# A helical minibinder against an archaeal molybdopterin converting factor

The binder covered a largely hydrophobic patch of β-strand and its bordering loops on the target, an archaeal molybdopterin converting factor. Binding changes and structures alike were computed, and none was checked by experiment.

Target sequence: MKVKFYATLRDLTGKKEIEIKGVKTVKELLDTLDKMFPGIKKELIDEDGDVNGMILVNGHNIVHLKLWDTELKEEDVVHIFPPAGGG

Starting binder, 91 residues: SILMRRVKRLFAKGMRLVEAIGVAPPERAARLLQRFQRVIEQMERHVPRMRRRGDPELRRAEALVTYDKPLRDVLHPQIDRDLAAARAAAQ

Computed backbone of the complex, before any changes:
Amino acid sequence: MKVKFYATLRDLTGKKEIEIKGVKTVKELLDTLDKMFPGIKKELIDEDGDVNGMILVNGHNIVHLKLWDTELKEEDVVHIFPPAGGG
Amino acid sequence: SILMRRVKRLFAKGMRLVEAIGVAPPERAARLLQRFQRVIEQMERHVPRMRRRGDPELRRAEALVTYDKPLRDVLHPQIDRDLAAARAAAQ
Repeated sequence: MKVKFYATLRDLTGKKEIEIKGVKTVKELLDTLDKMFPGIKKELIDEDGDVNGMILVNGHNIVHLKLWDTELKEEDVVHIFPPAGGG
Repeated sequence: SILMRRVKRLFAKGMRLVEAIGVAPPERAARLLQRFQRVIEQMERHVPRMRRRGDPELRRAEALVTYDKPLRDVLHPQIDRDLAAARAAAQ
């Protein structure tokens, strides 16, 4: 699938977008991204294990899907926003 | 600053609109997106005033606008697709 980064995540990753293959869930995607870009999970998961920021699968926020268990297809586009006002 | 307080209030309103969009039927989501767009425009109008005044929170205000504009652009085509799907299913 295509993964698009926004705001300060572009600085953390050095990318606007990347291609990821072989992941089946949002959890697997975040684990893969954290290996590539250390610290990204810490930005996106709060101390309670809840979504920090916003993760959209084909424009739909995962809080309205299955959260970390949200299934991903190779044709999906995932948009990732950090927590706002990280100042 | 008074201007930054207004921007923060508008940002909070915008995020409530985004939350509502996520659970609304497509026609209502489209109307909520128009309202979100107007909120972004209201936030943007404060930026030149903050710049002219040398407001120390200018960068923070700009970051909030820069967050919301791409988010609107992500939601817009998704809502358009959902509207098209709903109309096709009704036929």

Helix 3 of the binder lay across target Y6, M54, L56, H79 and F81, reaching the N58–H60 loop on one side and P82 and A84 on the other. Helix 1 added contacts with target M54, H64 and A84. Every mutation below was made in the binder and compared with the parent sequence, the best design up to that point.

## 1. F11→W

Computed against the parent sequence, F11→W was strongly negative for binding. F11, in helix 1, had packed against target A84, whereas the mutant had no dependable pose. The larger indole may not have fitted beside that loop.

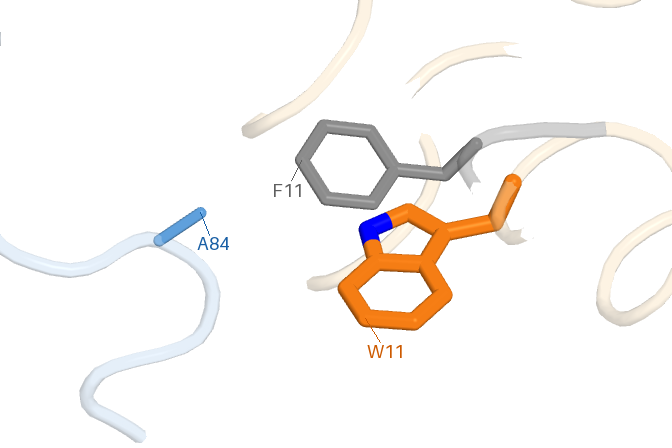
F11→W overlaid on the parent pose near target A84, with the old side chain gray, the new one orange and target residues blue. Here and below, any dashes link polar atoms that lie close in one sampled model; a bond that most other predictions lack is treated as absent in the text.

## 2. L71→V

Predicted engagement of the target by the L71→V mutant waned sharply. L71, in helix 3, had rested on target M54 and F81, and with valine the binder could not be placed reliably. A shorter, β-branched side chain probably filled this hydrophobic site poorly.

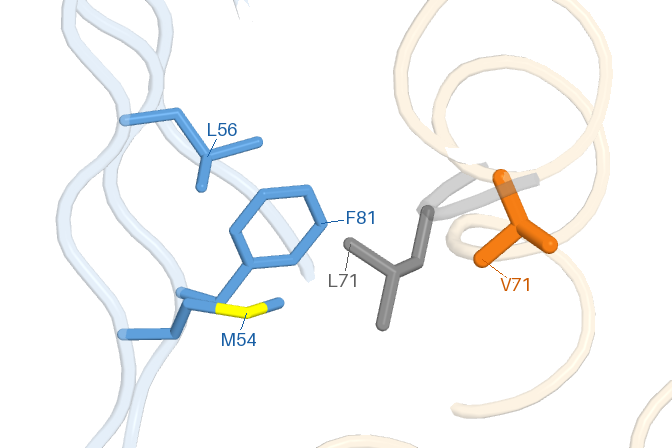
L71→V with target M54, L56 and F81.

## 3. L71→M

In the L71→M mutant, modelled recognition of the target was much poorer. Leucine's packing on target M54 and F81 again gave way to an uncertain pose. Methionine is greasy and long enough, so leucine's branched shape seemed to matter.

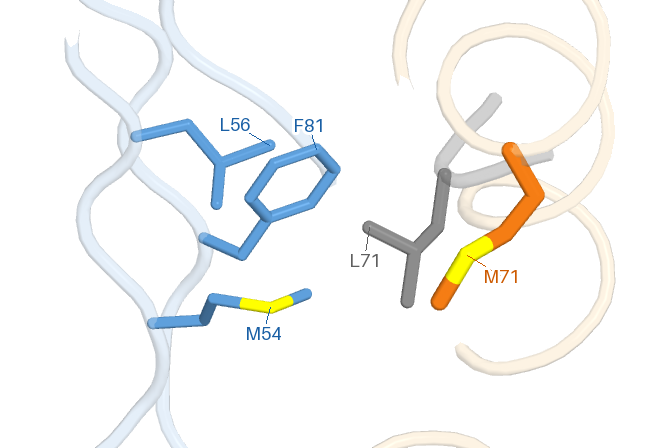
L71→M beside target M54, L56 and F81.

## 4. G22→N

The computed effect of G22→N on binding was heavily unfavorable. G22, in helix 1, had only grazed target H64, while asparagine brushed M54 and N61 in a shifted pose. Binder V23 lost target H64, Y67 lost P82, and P70 lost F81. There may have been no room for a side chain, or for the loss of glycine's backbone freedom.

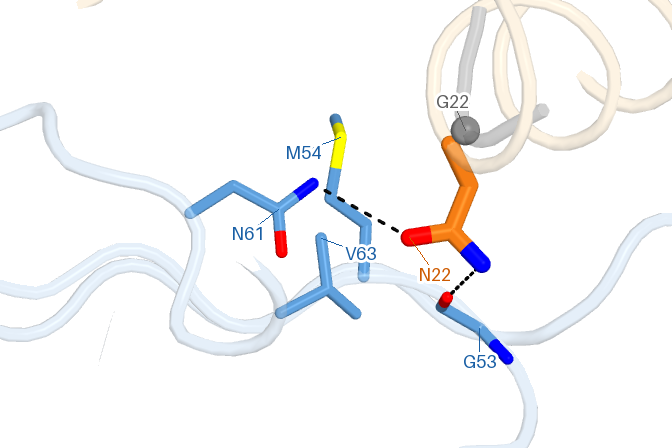
G22→N with target G53, M54, N61 and V63, the old binder overlaid on the new pose.

## 5. Q78→Y

With Q78→Y, predicted engagement fell steeply. Q78, in helix 3, had lain against target G59 and H60, but the tyrosine mutant found no convincing placement. A rigid ring perhaps followed this turn less well than a flexible chain.

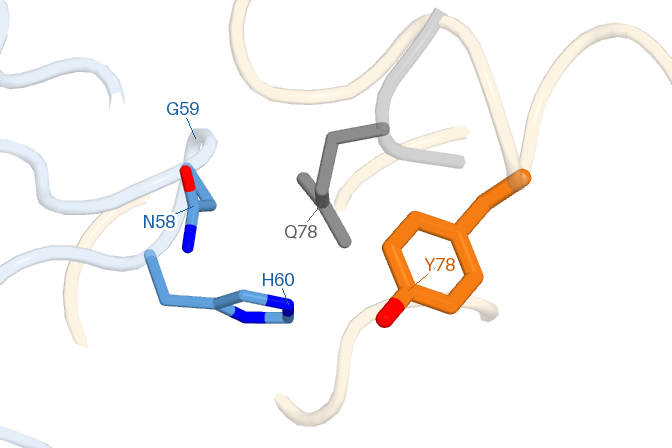
Q78→Y overlaid on the parent pose near target N58, G59 and H60.

## 6. R81→Y

In the R81→Y mutant, recognition was predicted to be far weaker. R81, further along helix 3, had hydrogen-bonded to the backbone of target N58, and no trustworthy pose survived its replacement. Tyrosine presumably could not reproduce arginine's reach and bonding geometry.

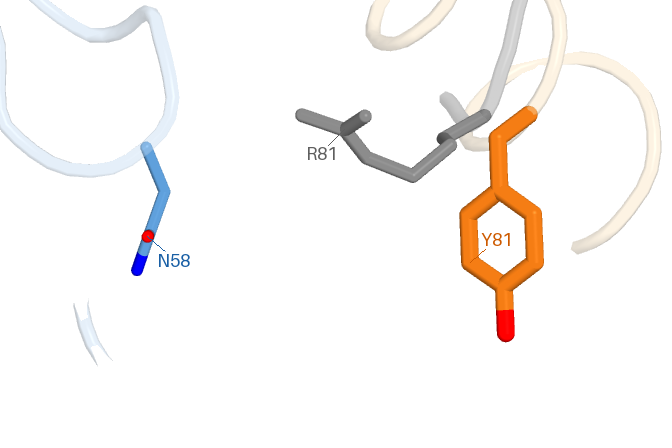
R81→Y overlaid on the parent pose near target N58.

## 7. Q78→R

Computed against the parent sequence, Q78→R was positive for binding. Arginine packed on target G59 and H60 as glutamine had, while target L56 traded its contact with binder V74 for one with L71. These contacts did not clearly explain the gain, though a long, flexible polar chain may suit the exposed turn. This mutant became the parent sequence.

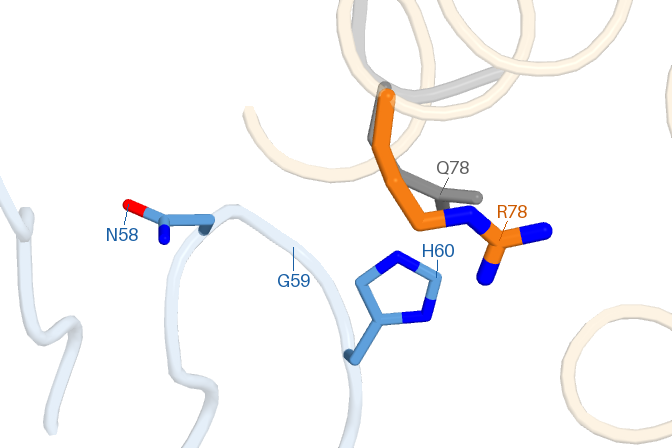
Q78→R with target N58, G59 and H60.

## 8. F11→V

Modelled engagement by the F11→V mutant dropped markedly. The phenyl ring had covered target A84, and valine left the binder without a credible pose. It was probably too short to span the gap.

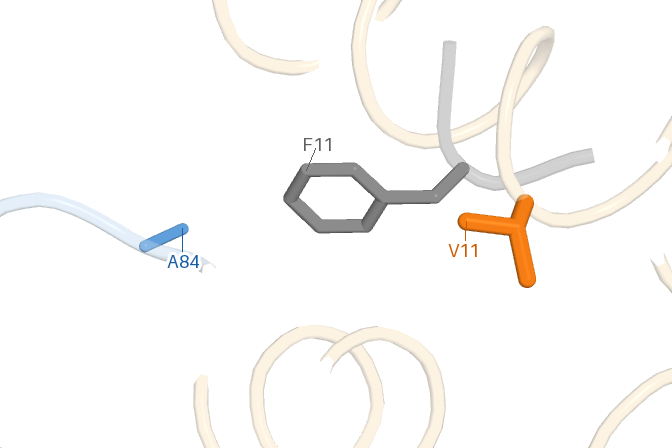
F11→V overlaid on the parent pose near target A84.

## 9. F11→M

In the F11→M mutant, computed recognition was much worse. Phenylalanine's contact with target A84 was once more replaced by an unresolved placement. With larger, smaller and more flexible residues all disfavored, the position appeared to need a phenyl ring's size and shape, perhaps partly for the binder's own packing.

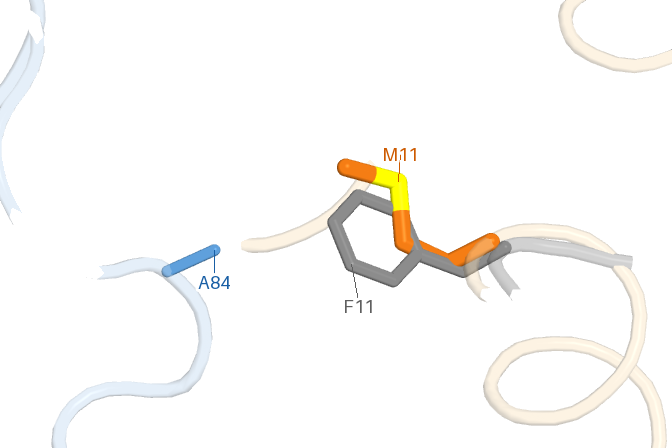
F11→M overlaid on the parent pose near target A84.

## 10. L71→M

Set against the parent sequence carrying R78, L71→M was predicted to be strongly negative for binding. L71 now touched target M54, L56 and F81, and methionine still gave no reliable pose. Arginine at 78 apparently could not compensate for a change in the hydrophobic center.

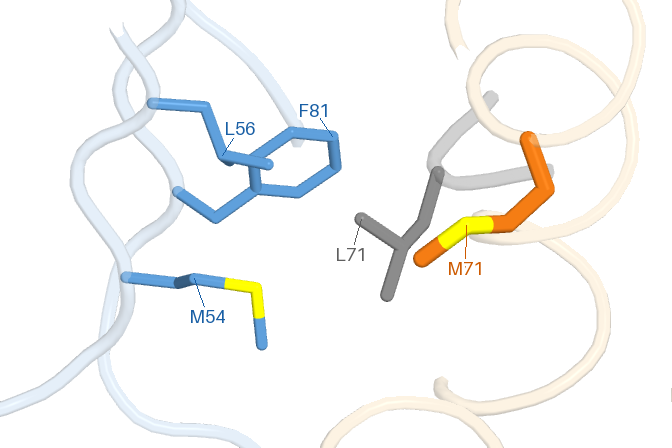
L71→M overlaid on the parent pose with target M54, L56 and F81.

## 11. Y67→F

Predicted engagement by the Y67→F mutant waned greatly. Y67, in helix 3, had packed on target F81, P82 and A84 and hydrogen-bonded to the P82 backbone, whereas the mutant could not be docked with any certainty. Only the hydroxyl had been removed, which pointed to that bond as an anchor.

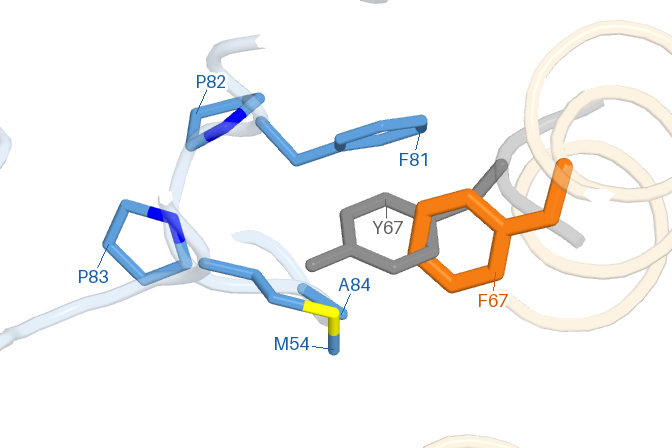
Y67→F overlaid on the parent pose with target M54, F81, P82, P83 and A84.

## 12. Y67→L

In the Y67→L mutant, modelled recognition was far poorer, and no dependable pose emerged. Leucine offered neither the ring that had lain on target F81, P82 and A84 nor the hydroxyl. Hydrophobic bulk alone seemed insufficient here.

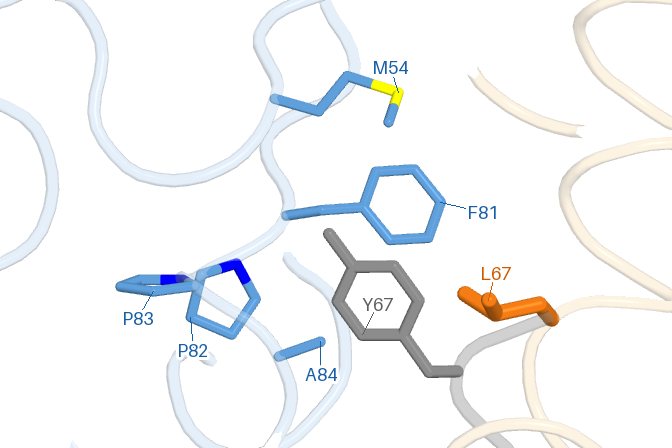
Y67→L overlaid on the parent pose with target M54, F81, P82, P83 and A84.

## 13. L71→V

Computed in the R78 background, L71→V was very unfavorable for binding. Leucine had bridged target M54, L56 and F81, while the valine mutant's placement was uncertain. The result in both backgrounds suggested a site closely matched to leucine.

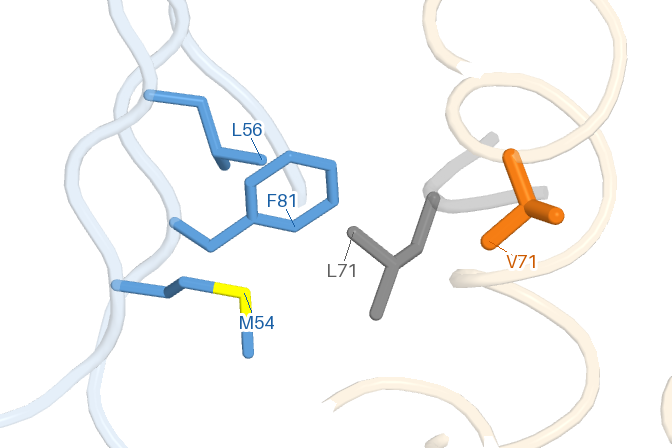
L71→V overlaid on the parent pose with target M54, L56 and F81.

## 14. L64→M

Engagement by the L64→M mutant was predicted to decline sharply. L64, in helix 3, had only skimmed target G85. Methionine made no persistent target contact, and binder L71 lost target L56. Such small changes hardly explained so large a penalty, though leucine may have helped seat the helix.

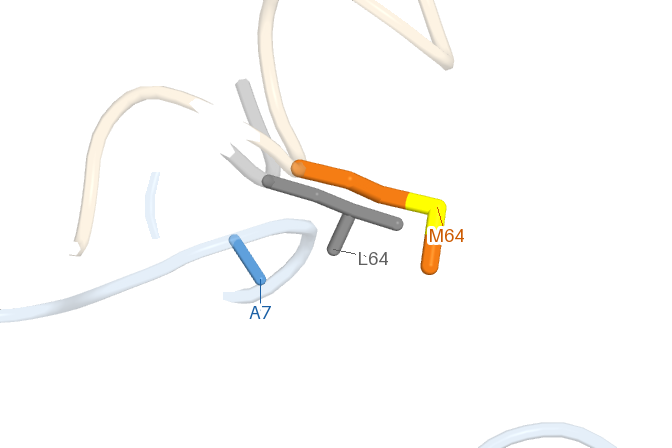
L64→M near target A7, the old binder overlaid on the new pose.

## 15. R78→W

In the R78→W mutant, computed recognition was much poorer. Arginine had packed on target G59 and H60, but tryptophan held no lasting contact. The pose shifted, and binder V74 came off target F81. As with tyrosine, a bulky ring seemed ill suited to the turn.

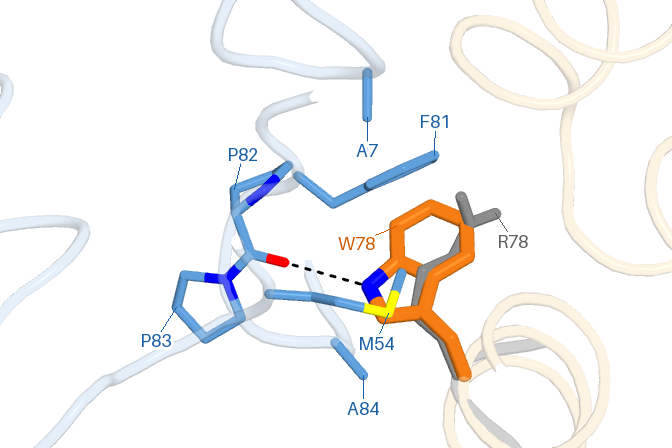
R78→W with target A7, M54, F81, P82, P83 and A84, the old binder overlaid on the new pose.

## 16. P70→D

Computed against the parent sequence, P70→D favored binding. Aspartate, in helix 3, packed on target Y6 and F81 just as proline had, so the contacts left the gain unexplained. Removing proline may have eased the helix, or the negative charge may have suited nearby target R10, although no salt bridge appeared. The mutation joined R78 in the parent sequence.

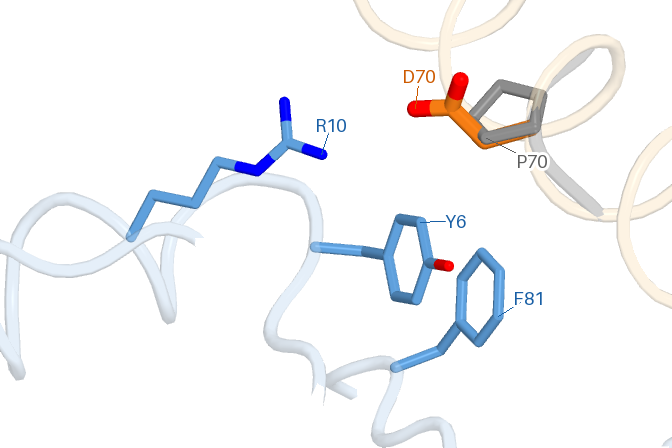
P70→D with target Y6, R10 and F81.

## 17. D70→E

Predicted engagement by the D70→E mutant persisted about unchanged. Glutamate kept the packing on target Y6 and F81 and reached R10 to form a salt bridge, while binder F11 picked up target G85. The costs of desolvating and ordering a longer side chain may have offset these additions. The parent sequence kept D70.

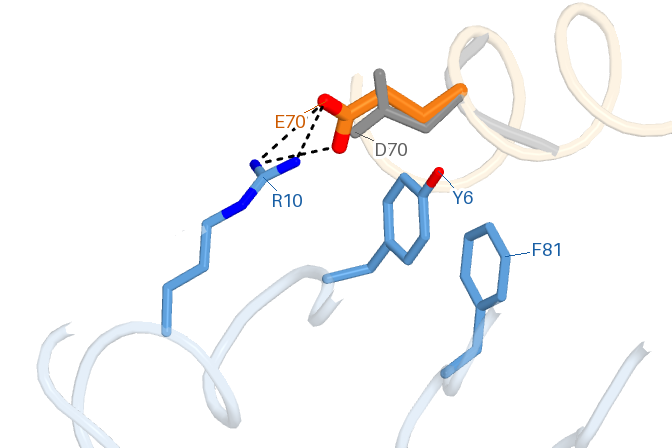
D70→E beside target Y6, R10 and F81.

## What the target wants from a binder

The best design carried Q78→R and P70→D, and was predicted to bind far better than the starting binder, in a well-defined pose.

Final sequence: SILMRRVKRLFAKGMRLVEAIGVAPPERAARLLQRFQRVIEQMERHVPRMRRRGDPELRRAEALVTYDKDLRDVLHPRIDRDLAAARAAAQ

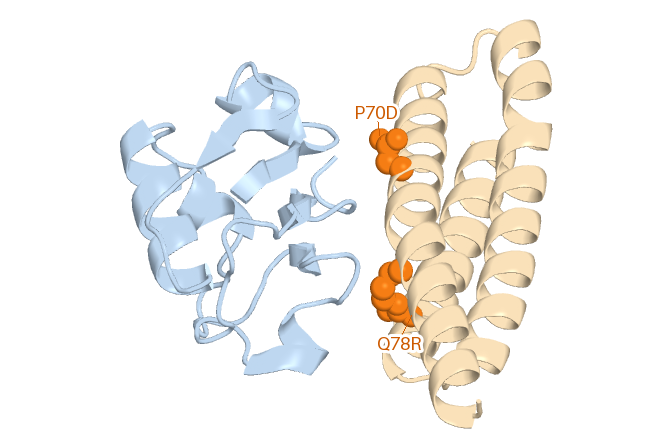
The final complex, with the target pale blue, the binder pale orange and the side chains changed from the start as orange spheres.

The predictions favored a closely fitted hydrophobic center: binder L71 on target M54, L56 and F81, and F11 on target A84. Binder V18 on target M54 and V74 on L56, H79 and F81 completed the packing, but neither was varied. Position 67 needed tyrosine, apparently to combine ring packing with a hydrogen bond to the target P82 backbone.

Around that center, the models preferred charged side chains. In the final complex, binder R78 packed on target G59 and H60 and hydrogen-bonded to the G59 backbone, while R81 bonded to the N58 backbone. At binder position 70, against target Y6 and F81 and near R10, aspartate and glutamate served about equally.

The predictions argued against aromatic rings at binder positions 78 and 81, and against even conservative swaps at 11, 67 and 71. They also favored leaving G22 and L64 alone, since light contact with the target did not mean that a position was free to change.